# Minibinder changes against Saccoglossus kowalevskii liver-like fatty acid-binding protein

Target sequence: MAFAGKWAFARNEKMREFAIAAGAPEDKVDQMIDVPITVECKKDGDYYTMTFTGPKKSIVQKFKTGEAFTEEIGPFGKTRVAIARVEGDKMAIRGINEGEAVEKREVIGDEMIFTFVKPGIPYMAKRYFKRA

Starting binder: SDAAYREFMRRVEALERRVSSRRIKRRLRRLKQFVEMLPFPFPEADEDQRDMAWDMFDEIVEEARRGGGGDRDRDRDDRDRDRDR

Computed backbone of the complex, before any changes:
């Protein structure tokens, strides 16, 4: 399974511009987007468990293709209901409500790439992770 | 948590319903975008972002209390109900 294993944050692309367009204060945006995290992905049957670990705490997502699941977004721990579609080395996670961001994740070589698209924001932001 | 998110949004949307200023409504919409921004999970960054969001909200409330007319500081223009600055 292409996503399986451990991944370490490597770099951003257009994340600053994306965050500013989404309302982040320009003088503080870099501290928001440069948080080092690691990702661990495991597959058990049809379910994927992805664990995102920062310096102090972790967040866990568990999902399978076509099944609604809850994920946390933003600074207040807002949750959204999303549906994932996983196809080999690619996945897409879409919120069920209009206007919500779409997260695409793909594995290319030794990199895992998260791509974020949101209606109204003219940038496609990316986060790159390397196998750890 | 969802509870903290719902309380923040309740206050933002209550103000949004009350104001008529296009500029203030735009600031409130951008604040909602910031709170719902979704580049990735931020386990530790959420505390700093919460403080930023409340600071931004408080600034908008203060602007609305001053009359919330245009996109500029009204203290420098001689318009509206006090006309002088």
């Amino acid at each position: 399974m292409a996503f399986a294993g451990k991944w370490a944050f490597a770099r951003n692309e257009k994340m600053r511009e994306f965050a500013i367009a989404a309302g982040a204060p320009e003088d503080k945006v870099d501290q928001m987007i440069d948080v080092p995290i690691t990702v661990e992905c495991k597959k058990d049957g049809d379910y994927y468990t992805m664990t995102f670990t920062g310096p102090k705490k972790s967040i866990v997502q568990k999902f399978k293709t076509g099944e609604a699941f809850t994920e946390e977004i933003g600074p207040f721990g807002k949750t959204r209901v999303a549906i994932a579609r996983v196809e080999g080395d690619k996945m897409a996670i879409r919120g069920i409500n209009e206007g919500e961001a779409v997260e695409k994740r793909e594995v290319i070589g030794d990199e895992m790439i998260f791509t974020f698209v949101k209606p109204g924001i003219p940038y496609m932001a990316k986060r790159y992770f390397k196998r750890a | 948590s969802d509870a903290a998110y719902r309380e923040f949004m309740r206050r933002v949307e209550a103000l949004e319903r009350r104001v008529s200023s296009r500029r203030i409504k735009r600031r409130l919409r951008r604040l909602k975008q910031f709170v719902e921004m979704l580049p990735f999970p931020f386990p530790e960054a959420d505390e700093d972002q919460r403080d930023m969001a409340w600071d931004m909200f408080d600034e908008i409330v203060e602007e609305a209390r001053r009359g919330g007319g245009g996109d500029r500081d009204r203290d420098r223009d001689d318009r509206d109900r006090d006309r002088d600055r």

All structures and effects here came from a prediction model rather than measurement, and real binding may differ.

## E36K

The starting binder served as the first template. Its Glu36, in helix 2, lay against the target's Lys78 and was changed to lysine. Predicted binding was far weaker, and the change was dropped. The model found no reliable placement for the mutant, possibly because the new positive charge repelled Lys78.

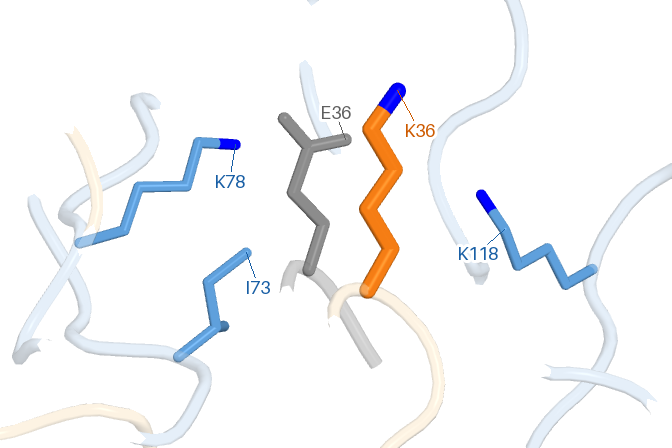
E36K laid onto the template's pose, with the old side chain gray, the new one orange and target residues Ile73, Lys78 and Lys118 blue. Throughout, dashed lines are the polar contacts of just the one model drawn; the text counts only contacts that most of the models share.

## E44D

The binder's loop residue Glu44 rested along target residues Gly54 to Lys57 and hydrogen-bonded to the backbone of Lys56 and Lys57. Shortening it to aspartate left predicted binding about the same, so the template stayed. Asp44 no longer packed against Lys57 but kept the hydrogen bonds, which may explain the tolerance.

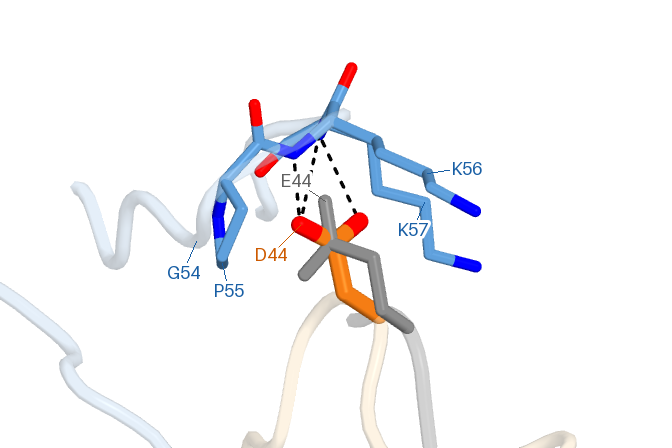
E44D beside target residues Gly54, Pro55, Lys56 and Lys57.

## E44Q and A45I

This mutant replaced the same glutamate with glutamine and the binder's Ala45, which grazed the target's Val35, with isoleucine. It came out level in the prediction and was not kept. Gln44 only brushed the target's Lys57, while Ile45 reached Ile59. A new hydrophobic contact may have offset the lost hydrogen bonds, or neither may have mattered much.

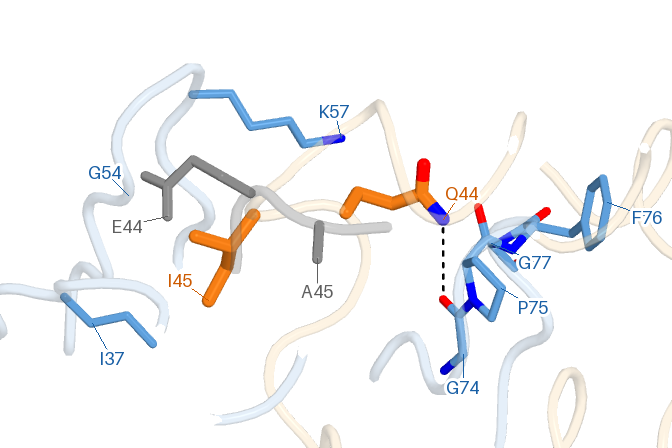
E44Q and A45I near target residues Ile37, Lys57 and Pro75, with the old binder laid onto the new pose.

## E36A

The binder's Glu36, next to the target's Lys78, was cut back to alanine. This was expected to reduce affinity greatly and was discarded. No dependable pose emerged. Since alanine carries no charge, repulsion alone could not explain the results at this position; the acidic group itself probably contributed.

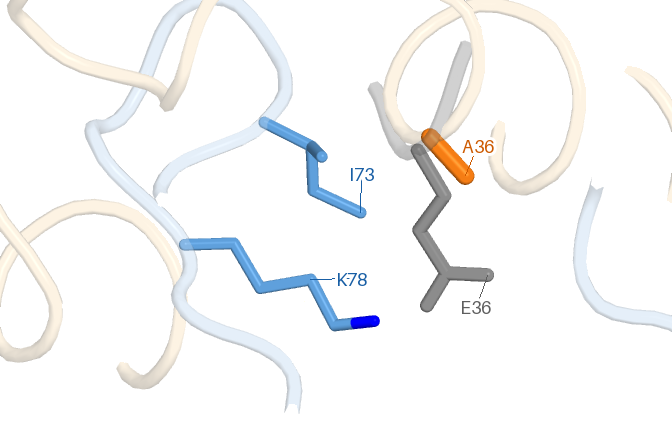
E36A laid onto the template's pose, with target residues Ile73 and Lys78.

## E36D and P41V

In binder helix 2, Glu36, beside the target's Lys78, became aspartate, and Pro41, against the target's Phe52, became valine. Predicted binding was stronger, and this mutant became the template.

Asp36 formed a salt bridge with Lys78. Val41 settled against the target's Met15 and Phe116, and its backbone hydrogen-bonded to Arg127, which also paired with the binder's Glu44. Retaining the acid and placing a branched side chain in hydrophobic surroundings were both plausible benefits, but neither change was tested alone.

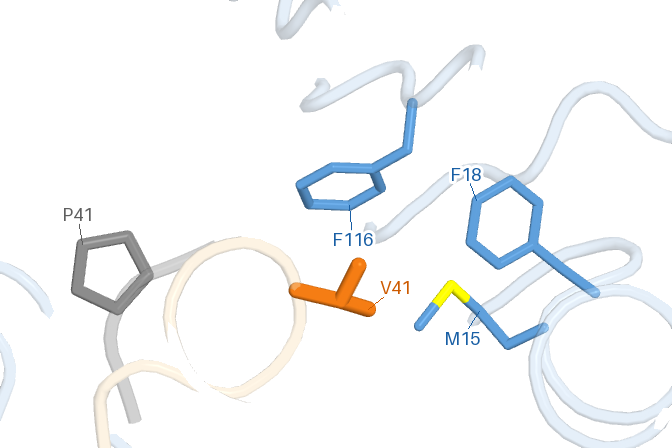
P41V with target residues Met15, Phe18 and Phe116, the old binder laid onto the new pose.

## F34Q

Phe34, in binder helix 2, covered the target's Gly23, Ala24, Pro25 and Met32 and shared a backbone hydrogen bond with Ala22. With glutamine there, the mutant fell far behind in the prediction and was set aside. It could not be positioned with confidence, suggesting that a polar amide was a poor substitute for the ring on this nonpolar surface.

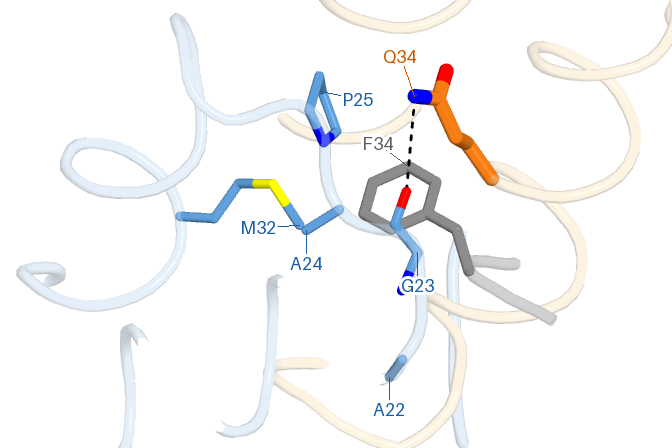
F34Q with target residues Ala22 to Pro25 and Met32.

## P39I

Pro39, in binder helix 2, touched the target's Ile73 and was changed to isoleucine. The change was expected to enhance affinity and joined the template.

Ile39 contacted both Ile73 and Lys78, and the binder's Met37 and Leu38 gained contact with the target's Met32. Removing a proline may have relaxed the helix while adding hydrophobic surface. The salt bridge from the binder's Asp36 disappeared, so that particular pairing seemed dispensable.

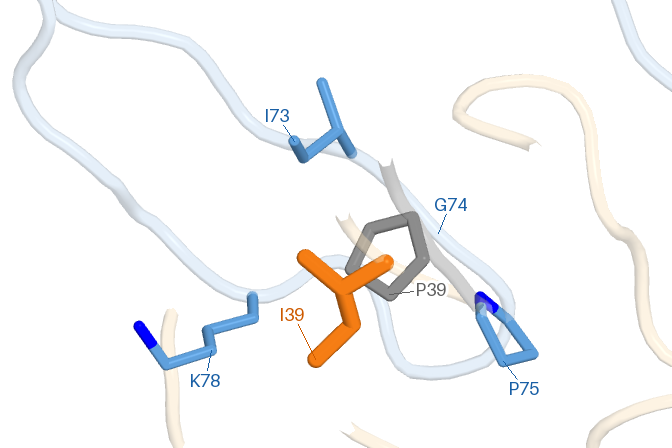
P39I with target residues Ile73, Gly74, Pro75 and Lys78.

## F40L

By now Phe40, in binder helix 2, lay against the target's Arg80, Glu100 and Ala101. A leucine here came out ahead in the prediction and was carried forward. Leu40 kept Ala101 and reached the target's Phe116, leaving the charged pair. The smaller side chain probably fitted the hydrophobic part of this site more easily.

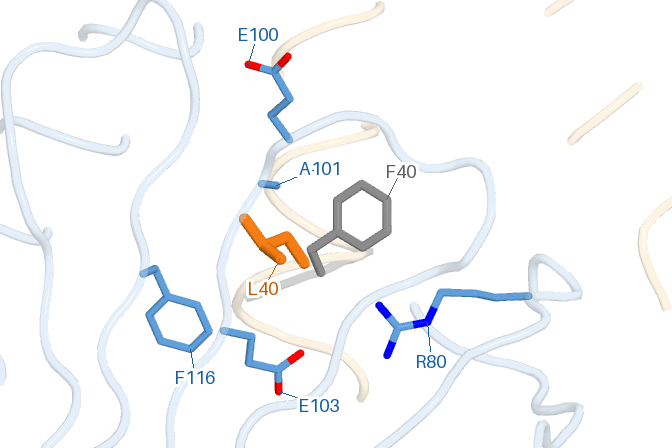
F40L with target residues Arg80, Glu100, Ala101, Glu103 and Phe116.

## F34I

The binder's Phe34, spread over target residues Ala22 to Pro25 and Met32, was changed to isoleucine. Predicted binding weakened sharply, and the phenylalanine stayed. Ile34 touched Ala22 and Met32 but lost Gly23, Ala24, Pro25 and the backbone hydrogen bond. Together with F34Q, this suggested that the site needed a broad, flat side chain as well as a hydrophobic one.

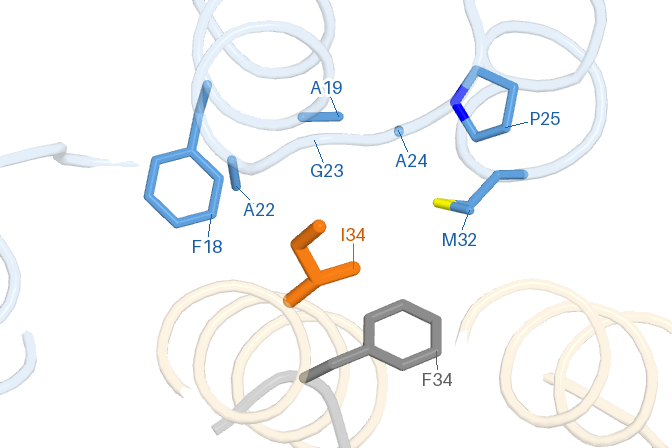
F34I with target residues including Ala22, Gly23, Ala24, Pro25 and Met32.

## D46Q

Asp46, in the binder's loop, sat against the target's Lys56 and Lys57. Glutamine in its place was expected to hurt considerably and was not adopted. Gln46 made only glancing contact with the target's Pro55 and Pro75, and the binder's Ala45 and Glu47 also lost contacts with the lysines. The negative charge had probably helped hold the loop against this positive patch.

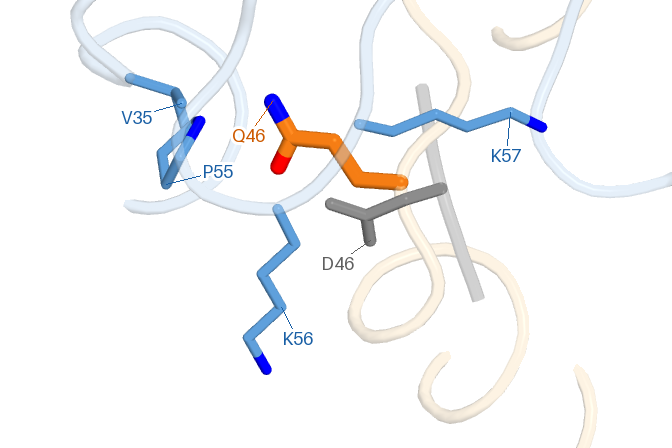
D46Q with target residues Val35, Pro55, Lys56 and Lys57.

## M37Y and Q49I

Met37, in binder helix 2, contacted the target's Phe18, Ala19 and Ala22 and became tyrosine. Gln49, in helix 3, skimmed the target's Met32 and Pro75 and became isoleucine. The pair finished far behind in the prediction, and neither was retained.

Tyr37 left methionine's site for the target's Lys118, Ile49 rested on Pro75, and the binder's Phe34 lost its backbone hydrogen bond. The ring may have been too bulky for position 37, though the two effects could not be separated.

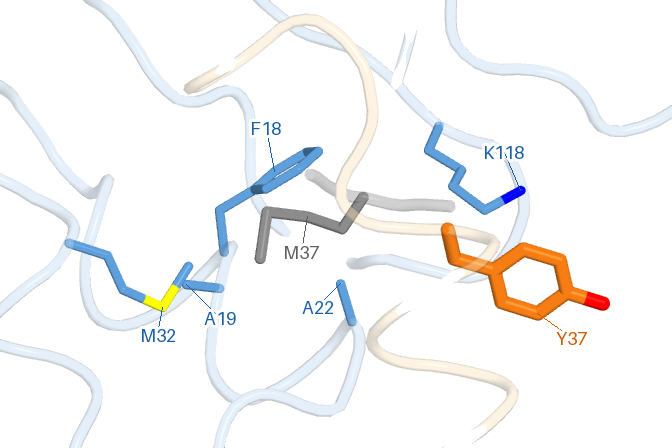
M37Y with target residues Phe18, Ala19, Ala22, Met32 and Lys118.

## Q49Y

The binder's Gln49, in light contact with the target's Met32 and Pro75, was changed to tyrosine. Predicted binding was weaker, so the template was unchanged. Tyr49 packed against both residues, but the binder's Leu38 lost Met32 and its Glu47 lost the target's Lys56. The added bulk may have disturbed more useful contacts than it made.

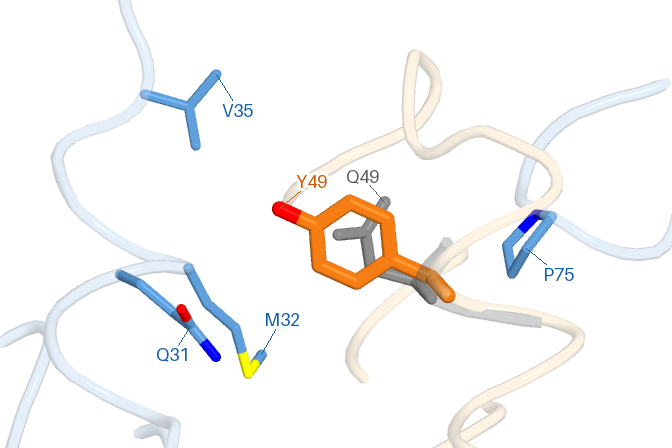
Q49Y with target residues Gln31, Met32, Val35 and Pro75.

## R30Y

Arg30, in binder helix 2, hydrogen-bonded to the backbone of the target's Ile20 and leaned on Gly23. Tyrosine made little difference to expected affinity and was not taken up. Tyr30 merely grazed the target's Ala22 and Gly23, implying that the arginine's hydrogen bond had added little.

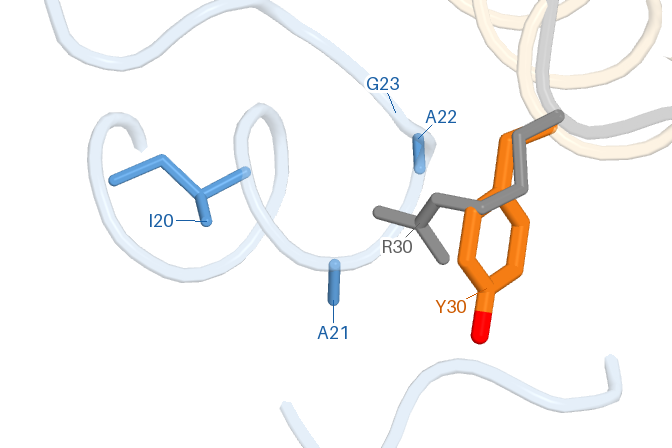
R30Y beside target residues Ile20, Ala21, Ala22 and Gly23.

## P43M and D48W

The binder's loop residue Pro43, which nestled against the target's Phe52, Ile59 and Ile73 and shared a backbone hydrogen bond with Gly74, became methionine. Asp48 in helix 3, salt-bridged to the target's Lys56, became tryptophan. Together they were expected to cut affinity heavily, and both were discarded.

The binder shifted, leaving Met43 on the target's Ile37 and Ile59, and Trp48 on Gln31 and Met32. Losing the rigid proline, losing the charge pair or adding bulk could each have been responsible.

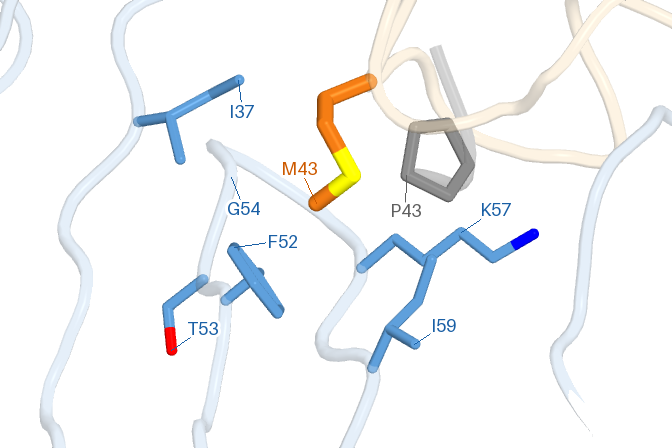
P43M with target residues including Ile37, Phe52 and Ile59, the old binder laid onto the new pose.

## Y5R

Tyr5, in binder helix 1, lay on the target's Phe76 and Lys78 and was changed to arginine. The prediction put this mutant far behind, and tyrosine remained. Arg5 touched the same residues but brought a positive charge close to Lys78, while the binder's Trp54 lost Phe76. Repulsion and poorer aromatic packing were the likely causes.

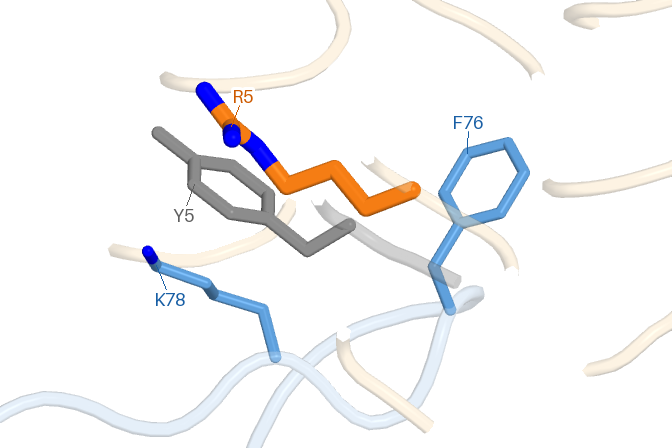
Y5R with target residues Phe76 and Lys78.

## L38K

Leu38, in binder helix 2, contacted the target's Met32 and Pro75. With lysine substituted, predicted binding was much weaker, and the change went no further. The model gave no trustworthy pose; burying a charge between nonpolar residues would probably have been costly.

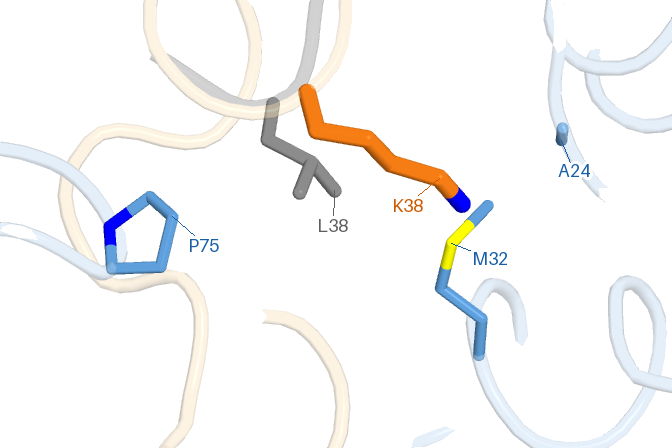
L38K laid onto the template's pose, with target residues Ala24, Met32 and Pro75.

## M37K and R50K

This mutant put lysine at binder Met37, which touched the target's Phe18, Ala19 and Ala22, and at Arg50 in helix 3, which touched the target's Pro75 and Phe76. The changes were expected to hurt badly and were left out. No pose was convincing. A charge in methionine's hydrophobic site seemed the likelier cause, but neither change was isolated.

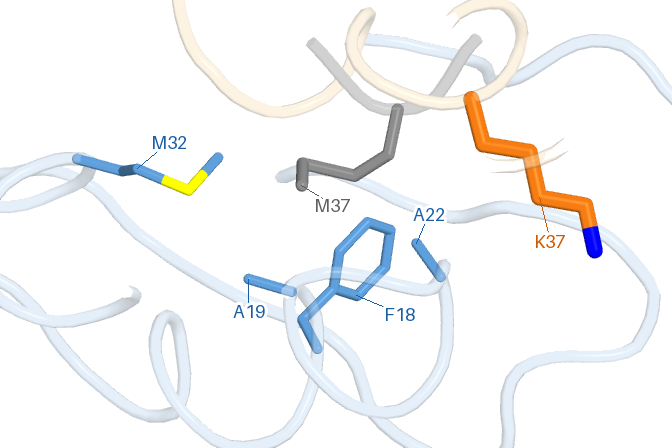
M37K with target residues Phe18, Ala19, Ala22 and Met32.

## Final design

The best design carried E36D, P39I, F40L and P41V, all in helix 2. Its predicted binding was far stronger than the starting binder's, and its interface was modelled with confidence.

Final binder: SDAAYREFMRRVEALERRVSSRRIKRRLRRLKQFVDMLILVFPEADEDQRDMAWDMFDEIVEEARRGGGGDRDRDRDDRDRDRDR

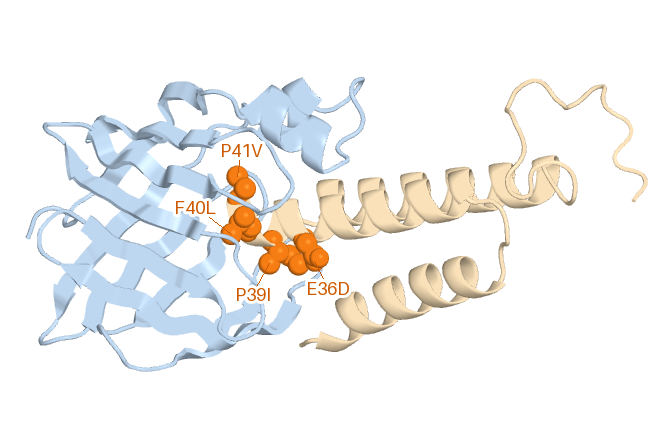
The final complex, with the target pale blue, the binder pale orange and the side chains that differ from the start as orange spheres.

## What the predictions favored

The predictions favored a hydrophobic run along binder helix 2: Phe34 over the target's Gly23 to Pro25, Met37 by Phe18, Leu38 against Met32 and Pro75, Ile39 on Ile73, and Leu40 and Val41 by Phe116. Position 34 did best with its aromatic ring, whereas 39 and 40 preferred aliphatic side chains. The binder's Pro43 lay against the target's Phe52, and its Tyr5, Phe8 and Trp54 gathered around the target's Phe76.

Near the target's lysines, the model favored acids: binder position 36 for Lys78, and position 46 for Lys56 and Lys57, supported in the final structure by Glu47 and Asp48. Position 30 tolerated change, as did 44 before it paired with the target's Arg127.

The predictions argued against positive charge near the target's Lys78, polar or charged residues at the hydrophobic positions of helix 2, and an aromatic ring at binder position 49.